# Designing a minibinder against ribosomal RNA large subunit methyltransferase H

The surface covered by the starting binder is formed by an N-terminal helix of the target, a helix near its C-terminus and the loops around them. The target is ribosomal RNA large subunit methyltransferase H from Actinomycetota, and the binder is a 71-residue miniprotein. All structures and outcomes here are computed, so they reflect a predicted interface and no measured affinity.

Target sequence: MSKKSRPLCDHYVSLLRPYANIDIREIDGAPPSEGVEQAVIREGAAILRRIRPGALVVALDRTGREFHSVEFSLFLAEQKLHGVSDFQFILGGAFGLDARVLAAANLVWSLSLLTFPHQLARVIVLEQLYRAIRIERGEPYHY

Starting binder: MTDEERAAWQARAVAILVNALDNPENYTIEQLENLKRAAQAALGVSDGDEEPPDPPPNSEVEEYLRAGLGR

A model of the two together, with the target as the first chain:
Amino acid sequence: MSKKSRPLCDHYVSLLRPYANIDIREIDGAPPSEGVEQAVIREGAAILRRIRPGALVVALDRTGREFHSVEFSLFLAEQKLHGVSDFQFILGGAFGLDARVLAAANLVWSLSLLTFPHQLARVIVLEQLYRAIRIERGEPYHY
Amino acid sequence: MTDEERAAWQARAVAILVNALDNPENYTIEQLENLKRAAQAALGVSDGDEEPPDPPPNSEVEEYLRAGLGR
Repeated sequence: MSKKSRPLCDHYVSLLRPYANIDIREIDGAPPSEGVEQAVIREGAAILRRIRPGALVVALDRTGREFHSVEFSLFLAEQKLHGVSDFQFILGGAFGLDARVLAAANLVWSLSLLTFPHQLARVIVLEQLYRAIRIERGEPYHY
Repeated sequence: MTDEERAAWQARAVAILVNALDNPENYTIEQLENLKRAAQAALGVSDGDEEPPDPPPNSEVEEYLRAGLGR
């Protein structure tokens, strides 16, 4: 994790702690000489091995469904009502996710039409989780 | 500036971006890009920090096609 974005990520993880256990895992990138297609395939295989049985798998990709923050909160609440207690969010690097990962996902989620560096995307995912919990509980959002 | 103060300032920048993305009809794409850049600046993250001058796919495809034509 980059030192530049770590304090904000830690901030949201701390805010989320009363409500959820958050575990952030990073997959090592492919060697520069390997080429983009093979890097995506290798990263995809590593991700597929780490998908947990019974988890609701959310893959982040620009082709996915967009949510307003209230819609996202309602989606999470509905899944919890149906017995889902384990969510796995998968972020790809600059070249996106392997099609096999997208096919394995229960939801493909688009954060926006904008392209984000993965460090910013991670922060946004954490912020959206926190915001969704505040909305669900009818509580003021705190920065 | 303490780490806590920095995180709070960074969180405000990200929240402003997210609020705009929740109401995209109120912004032009350029305004949304400006808010993205502001959040990246607050985090100390830029497109260049994570991306080599790539993208390798375009380079690889172009090179492969030229080699095929030369044979």

At the outset, the binder's first helix lies across target Leu8, Val123, Glu127 and Tyr143, while its second rests on the target loop from Leu114 to Pro117. An acidic loop and a proline-rich segment follow. Each variant is built on the incumbent, the best design so far, and compared with it.

## The proline-rich segment and the first helix

P57R leaves the prediction essentially unchanged. In this pose, neither proline nor arginine at binder position 57 keeps a steady contact with the target, so the new charge has no partner. The starting design remains the incumbent.

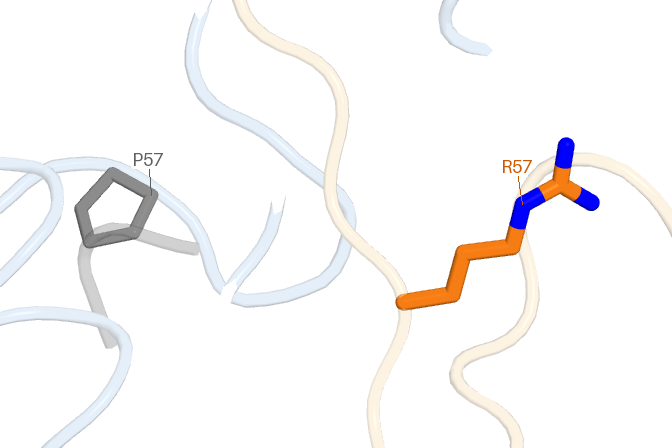
P57R, with the old binder overlaid on the new pose and no target residue near enough to draw; close-ups show old side chains in gray, new ones in orange and target residues in blue. Each close-up shows one of several predicted models, with close polar atoms joined by dashes; the text goes by what most predictions agree on, which may be fewer bonds.

R12Q+P53Y comes out ahead in the prediction and becomes the incumbent. In the first helix, binder Arg12 only grazes target Tyr143, whereas the shorter, neutral glutamine packs against it. Position 53 has no steady contact as either proline or tyrosine. The visible gain is at position 12, but the paired change prevents crediting either substitution.

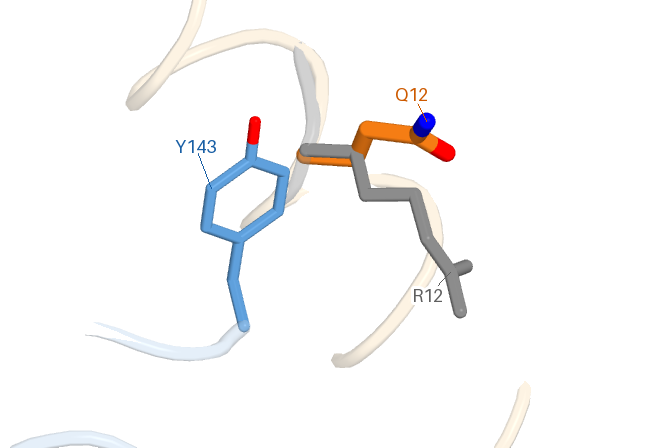
R12Q beside target Tyr143.

With E60P+V61T, the prediction stays about level, and neither substitution is kept. Binder Glu60 has a backbone hydrogen bond with target Gly29 and packs on Gly93, while proline only brushes Glu26, Ile27 and Gly93. Threonine loses the contact that binder Val61 makes with target Glu26, and binder Leu65 leaves target Val125. These losses cost little, which suggests this stretch contributes little in its present position.

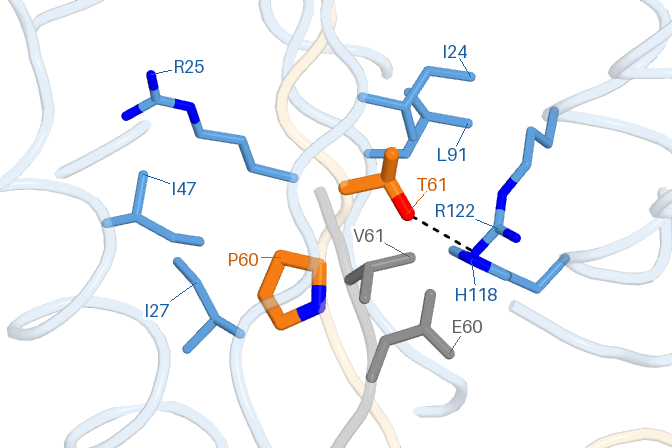
E60P+V61T, old binder overlaid on the new pose, with target Ile24, Arg25, Ile27, Leu91 and His118 among the residues drawn.

P55I+P56I is predicted to stabilize the complex, and both isoleucines are carried forward. Neither proline holds a steady contact; afterward, Ile55 just reaches target Ile27 and Ile56 still has no regular partner. The pose shifts, bringing binder Ala15 onto target Tyr141, taking binder Glu62 away from target Ile47 and the like-charged Glu43, and parting binder Glu63 from target Arg122. Direct contacts explain little here. Isoleucine favors extended conformations and has the backbone NH that proline lacks, so the benefit may lie in the main chain.

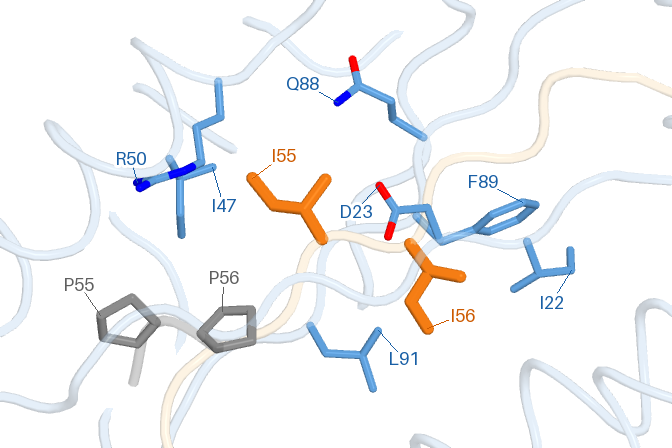
P55I+P56I near target Ile22, Asp23, Ile47, Arg50, Gln88, Phe89 and Leu91.

## The acidic loop, the extended segment and the helical face

E51L falls far behind in the prediction and is discarded. Binder Glu51 packs on target His118, but leucine sits against Glu26 instead. Binder Glu50 gains a contact with target Pro117, while binder Gly44 loses its backbone hydrogen bond to target Lys4. A hydrophobic side chain probably suits this polar, charged patch poorly and disturbs the loop around it.

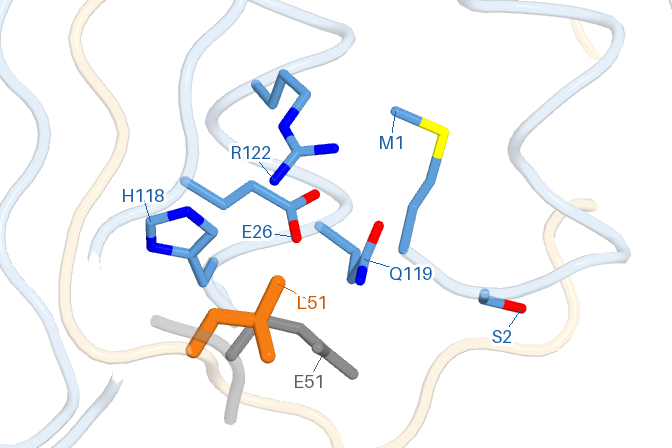
E51L among target Glu26, His118, Gln119 and Arg122.

P57R, now made on the isoleucine-containing incumbent, comes out ahead in the prediction and is adopted. Where proline has no steady contact, arginine pairs its backbone with target Asp23 and forms a salt bridge with Asp86. It also packs on target Arg52, despite their shared charge.

The pose shifts, placing binder Pro52 on target Glu26, Tyr53 on target Leu97 and Asp54 on target Leu91. The segment now runs as a strand alongside the target's own strands. The same substitution made no difference earlier, so it probably needs the intervening changes, most plausibly the removal of the neighboring prolines.

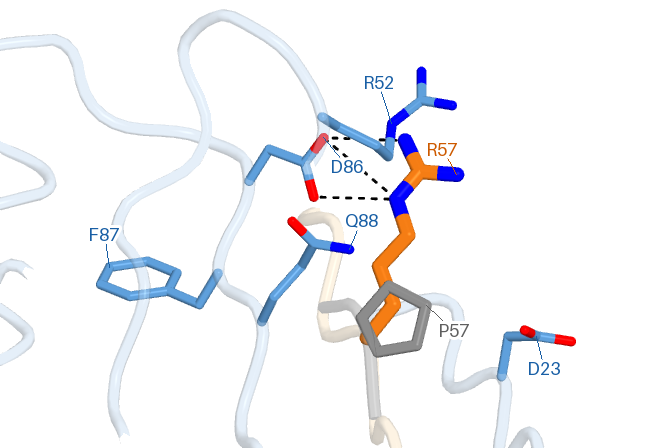
P57R with target Asp23, Arg52, Asp86, Phe87 and Gln88.

Q10I+A39F is predicted to destabilize the complex, so the incumbent stands. In the first helix, Gln10 packs on target Leu8, which isoleucine hardly reaches. In the second, Ala39 lightly touches target Leu120, and phenylalanine finds no steady contact. Binder Ala15 gains a backbone hydrogen bond to target Arg131, but binder Asp49 loses its salt bridge with target Lys4, and binder Arg71 approaches the like-charged target Arg137. The added hydrophobic bulk buys no packing, although either substitution could be responsible.

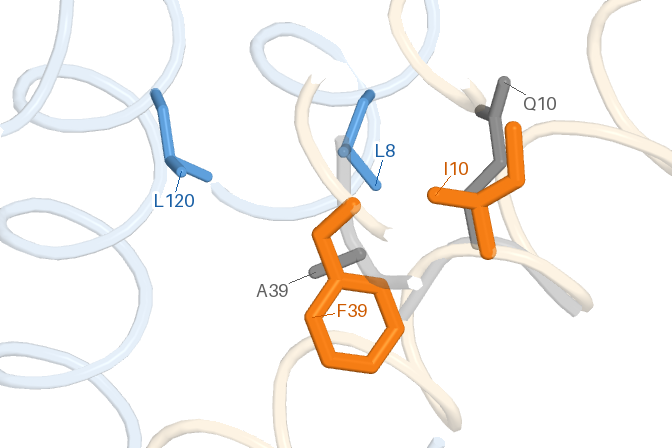
Q10I+A39F near target Leu8 and Leu120.

## Along the binder's strand

S59T makes no appreciable difference to the prediction and is not retained. Binder Ser59 shares a backbone hydrogen bond with target Asn21, whereas threonine only skims Asn21 and Asp86. The contacts do not explain why losing that bond costs so little.

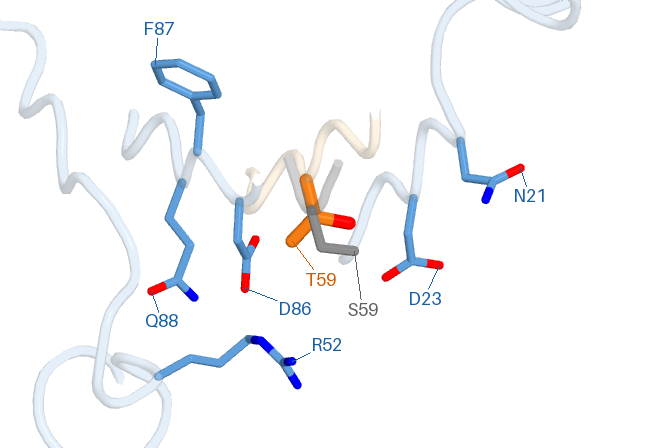
S59T, old binder overlaid on the new pose, near target Asn21, Asp23, Asp86 and Phe87.

For I55P+R57H, the prediction is a large destabilization, and the pair is dropped. In the incumbent, binder Ile55 pairs its backbone with target Arg25 and packs among Ile27, Ile47, Arg50 and Gln88. Proline keeps none of this. Histidine gives up the contacts of binder Arg57 with target Asp23, Arg52 and Asp86, and merely grazes Gly29 in a different pose. A proline that interrupts strand pairing and the loss of a salt bridge are both plausible causes.

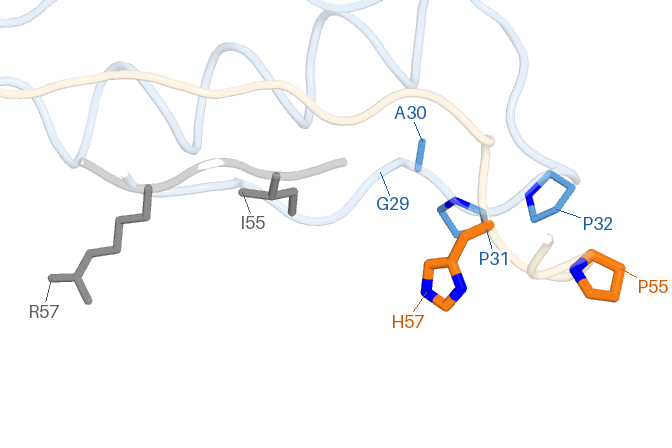
I55P+R57H, old binder overlaid on the new pose, near target Gly29, Ala30, Pro31 and Pro32.

D54K+E60L lands far behind the incumbent in the prediction and is rejected. Although it lies near the like-charged target Glu26, binder Asp54 pairs its backbone with Leu91, hydrogen-bonds to His118 and forms a salt bridge with Arg122. Binder Glu60 packs on target Lys80 and pairs its backbone with Ser85. Neither replacement holds a steady contact. Reversing the charge next to target Arg122 is the likelier culprit, but this variant cannot separate the two.

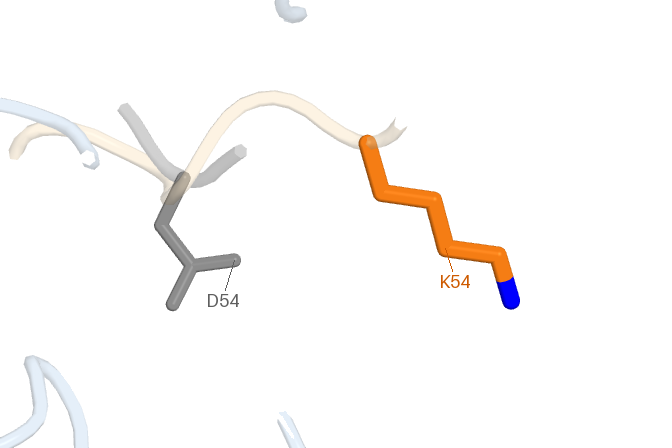
D54K, old binder overlaid on the new pose, with no target residue near enough to draw.

E60P on its own is predicted to stabilize the complex and joins the incumbent. Proline gives up the glutamate's backbone bond with target Ser85, but packs on Ser85 and Phe87 as well as Lys80. Nearby, binder Asn58 gains target Phe87, binder Tyr64 gains target Glu136 and binder Leu65 gains target Lys80. At the end of the strand, the rigid ring may help steer the following residues onto the target. When E60P appeared earlier, it came with V61T and faced a different patch.

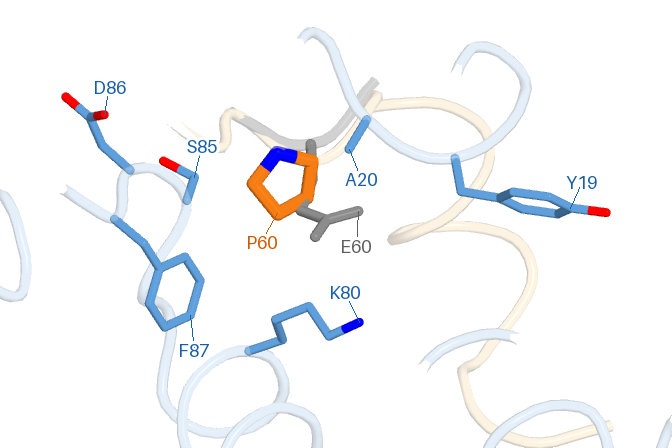
E60P with target Tyr19, Ala20, Lys80, Ser85 and Phe87.

## Side chains on the helices and strand

Y64W comes out behind in the prediction, and the tyrosine stays. From the binder's third helix, Tyr64 packs on target Tyr19, Glu136 and Arg137 and hydrogen-bonds to Glu136. Tryptophan keeps only Tyr19. Binder Asn58 and Pro60 also lose target Phe87, and Pro60 loses Lys80. The bulkier ring, lacking the hydroxyl, seems to unseat the adjoining end of the strand.

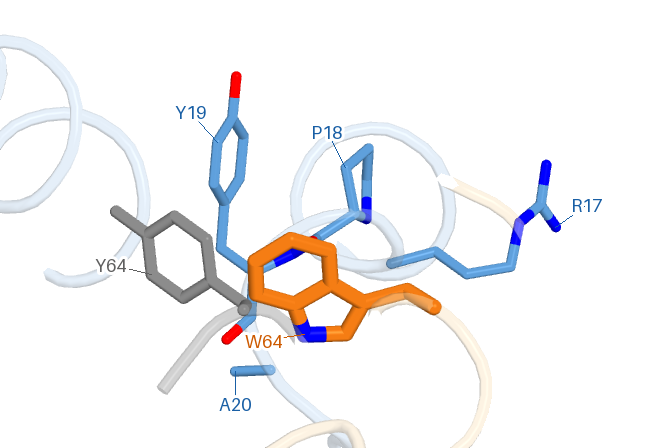
Y64W, old binder overlaid on the new pose, near target Arg17, Pro18, Tyr19 and Ala20.

Q10F+R57I is predicted to destabilize the complex greatly and is set aside. Phenylalanine packs on target Leu8, which binder Gln10 only brushes in this incumbent. Ile57 preserves the backbone bond with target Asp23, but trades the Asp86 salt bridge and Arg52 contact for packing on Arg25. Binder Glu51 moves from target Gly93 and Ala94 to Gln119, and binder Leu32 loses target Leu114. New contacts from binder Ala15 and Glu50 do not compensate. The result suggests that arginine offers more than its backbone, though Q10F may share the blame.

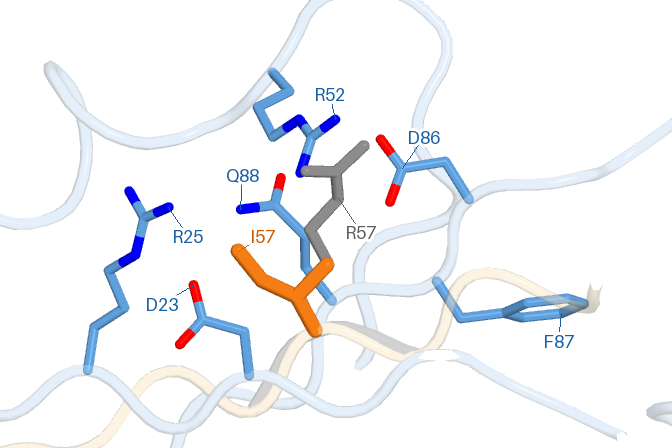
R57I with target Asp23, Arg25, Arg52 and Asp86.

A39V+I55L moves ahead in the prediction and becomes the incumbent. Binder Val39, like the alanine before it, only lightly touches target Leu120. Leu55 keeps the backbone bond with target Arg25 and the packing on Ile27 and Arg50, while exchanging Gln88 for the hydrophobic Ile90. The first helix also gains contacts: Ala11 packs on target Tyr12, and the backbones of Ala15 and Asp22 hydrogen-bond to target Arg131 and His68, respectively. Leucine may fit its pocket better, but valine could also be adjusting the helices.

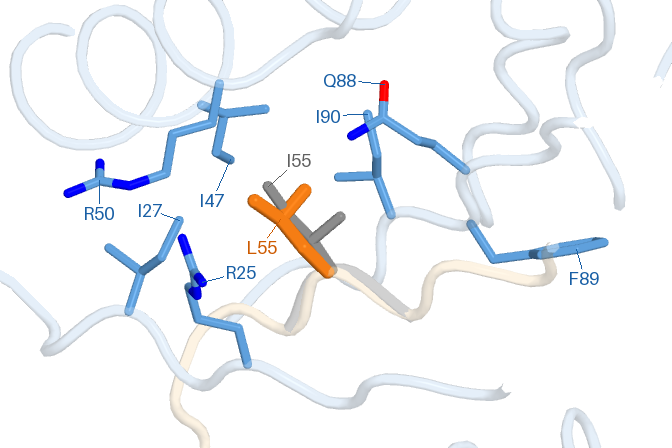
I55L among target Arg25, Ile27, Ile47, Arg50, Gln88 and Ile90.

With S59Y+G70E, the design slips behind in the prediction, and both are discarded. Binder Tyr59 retains the backbone bond with target Asn21 and adds packing on Asn21 and Asp86. Near the binder's C-terminus, Gly70 just touches target Arg137, while glutamate makes no steady contact despite the complementary charge. Binder Lys36 gains target Leu114, but Asp22, Leu43 and Asn58 lose contacts with target His68, Val123 and Phe87, respectively. The local gain seems to be outweighed by loosening elsewhere.

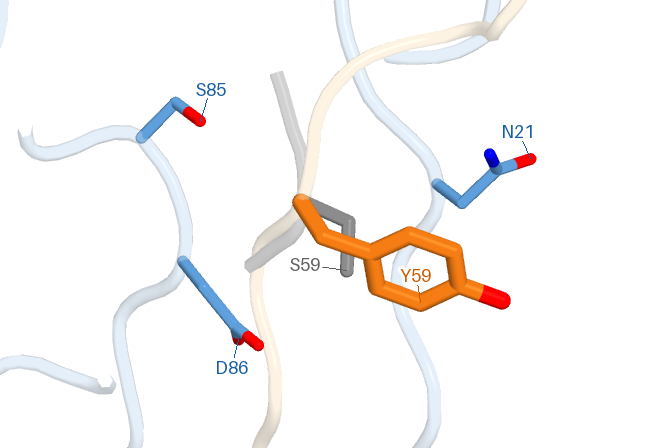
S59Y beside target Asn21, Ser85 and Asp86.

L21F+L55F is predicted to destabilize the complex, so both leucines remain. In the first helix, Phe21 extends the leucine's contact with target Ser112 to Leu114 and Phe116. Phe55 keeps the existing contacts and adds target Ile47 and Gln88. Binder Lys36 again gains target Leu114, yet Leu43 loses target Val123, Asp49 loses its salt bridge with target Lys4, and Tyr64 loses target Arg137. One or both rings may be too large to let the rest of the binder settle.

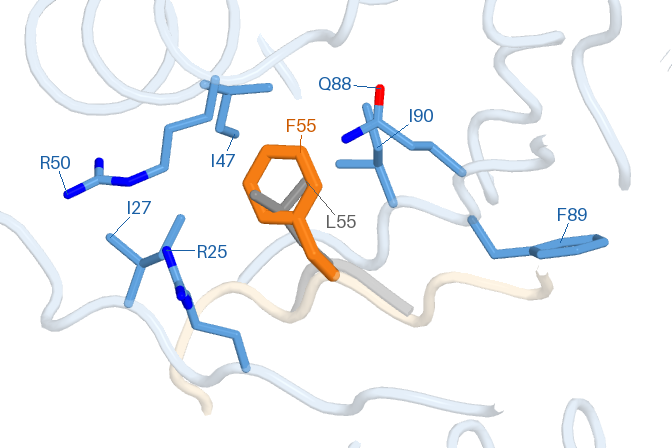
L55F among target Arg25, Ile27, Ile47, Arg50, Gln88 and Ile90.

## The whole interface

The best design overall carries R12Q+A39V+P53Y+P55L+P56I+P57R+E60P. It comes out far ahead of the start in the prediction, and its interface is modelled with confidence.

Final binder: MTDEERAAWQAQAVAILVNALDNPENYTIEQLENLKRAVQAALGVSDGDEEPYDLIRNSPVEEYLRAGLGR

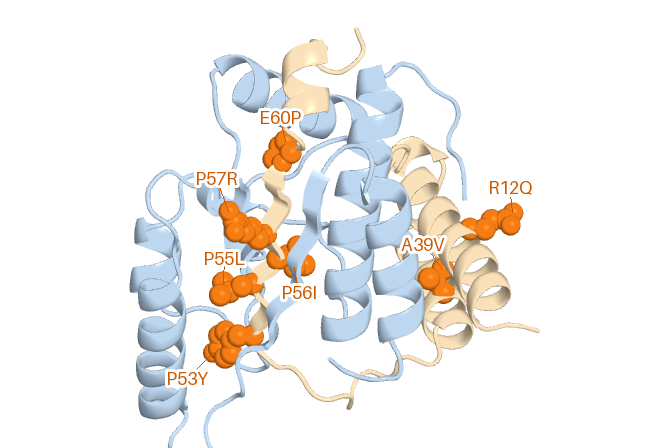
The final complex, with the target in pale blue, the binder in pale orange and side chains that differ from the start as orange spheres.

The predictions favor a binder that combines helical packing with a strand pairing on both sides, against target Asn21 to Ile27 and Phe87 to Leu91. On the binder's helices, Gln12 meets target Tyr143, Val14 and Val18 cover target Glu127, Asn19 and Asp22 hydrogen-bond to target Arg131 and Ser69, and Leu32 and Leu43 pack on target Leu114 and Val123.

Along the strand, the favored side chains are aliphatic at 55 and 56, facing target Ile27 and Ile90 on one side and Ile24, Val125 and Leu126 on the other. They are flanked by an aspartate at 54 for target His118 and Arg122 and an arginine at 57 for target Asp86. Binder Tyr53 hydrogen-bonds to target Glu43 and packs on Leu97. Glutamate is preferred at 51, proline at 60 and tyrosine at 64.

The predictions argue against proline within positions 55 to 57, leucine at 51 and tryptophan at 64. Variants that remove the charged partners of target Arg122 or Asp86 fall far behind, and those adding large aromatics at 10, 21, 39, 55 or 59 also trail, though all of these involve paired substitutions. Extra local packing is not favored when it costs contacts across the rest of the interface.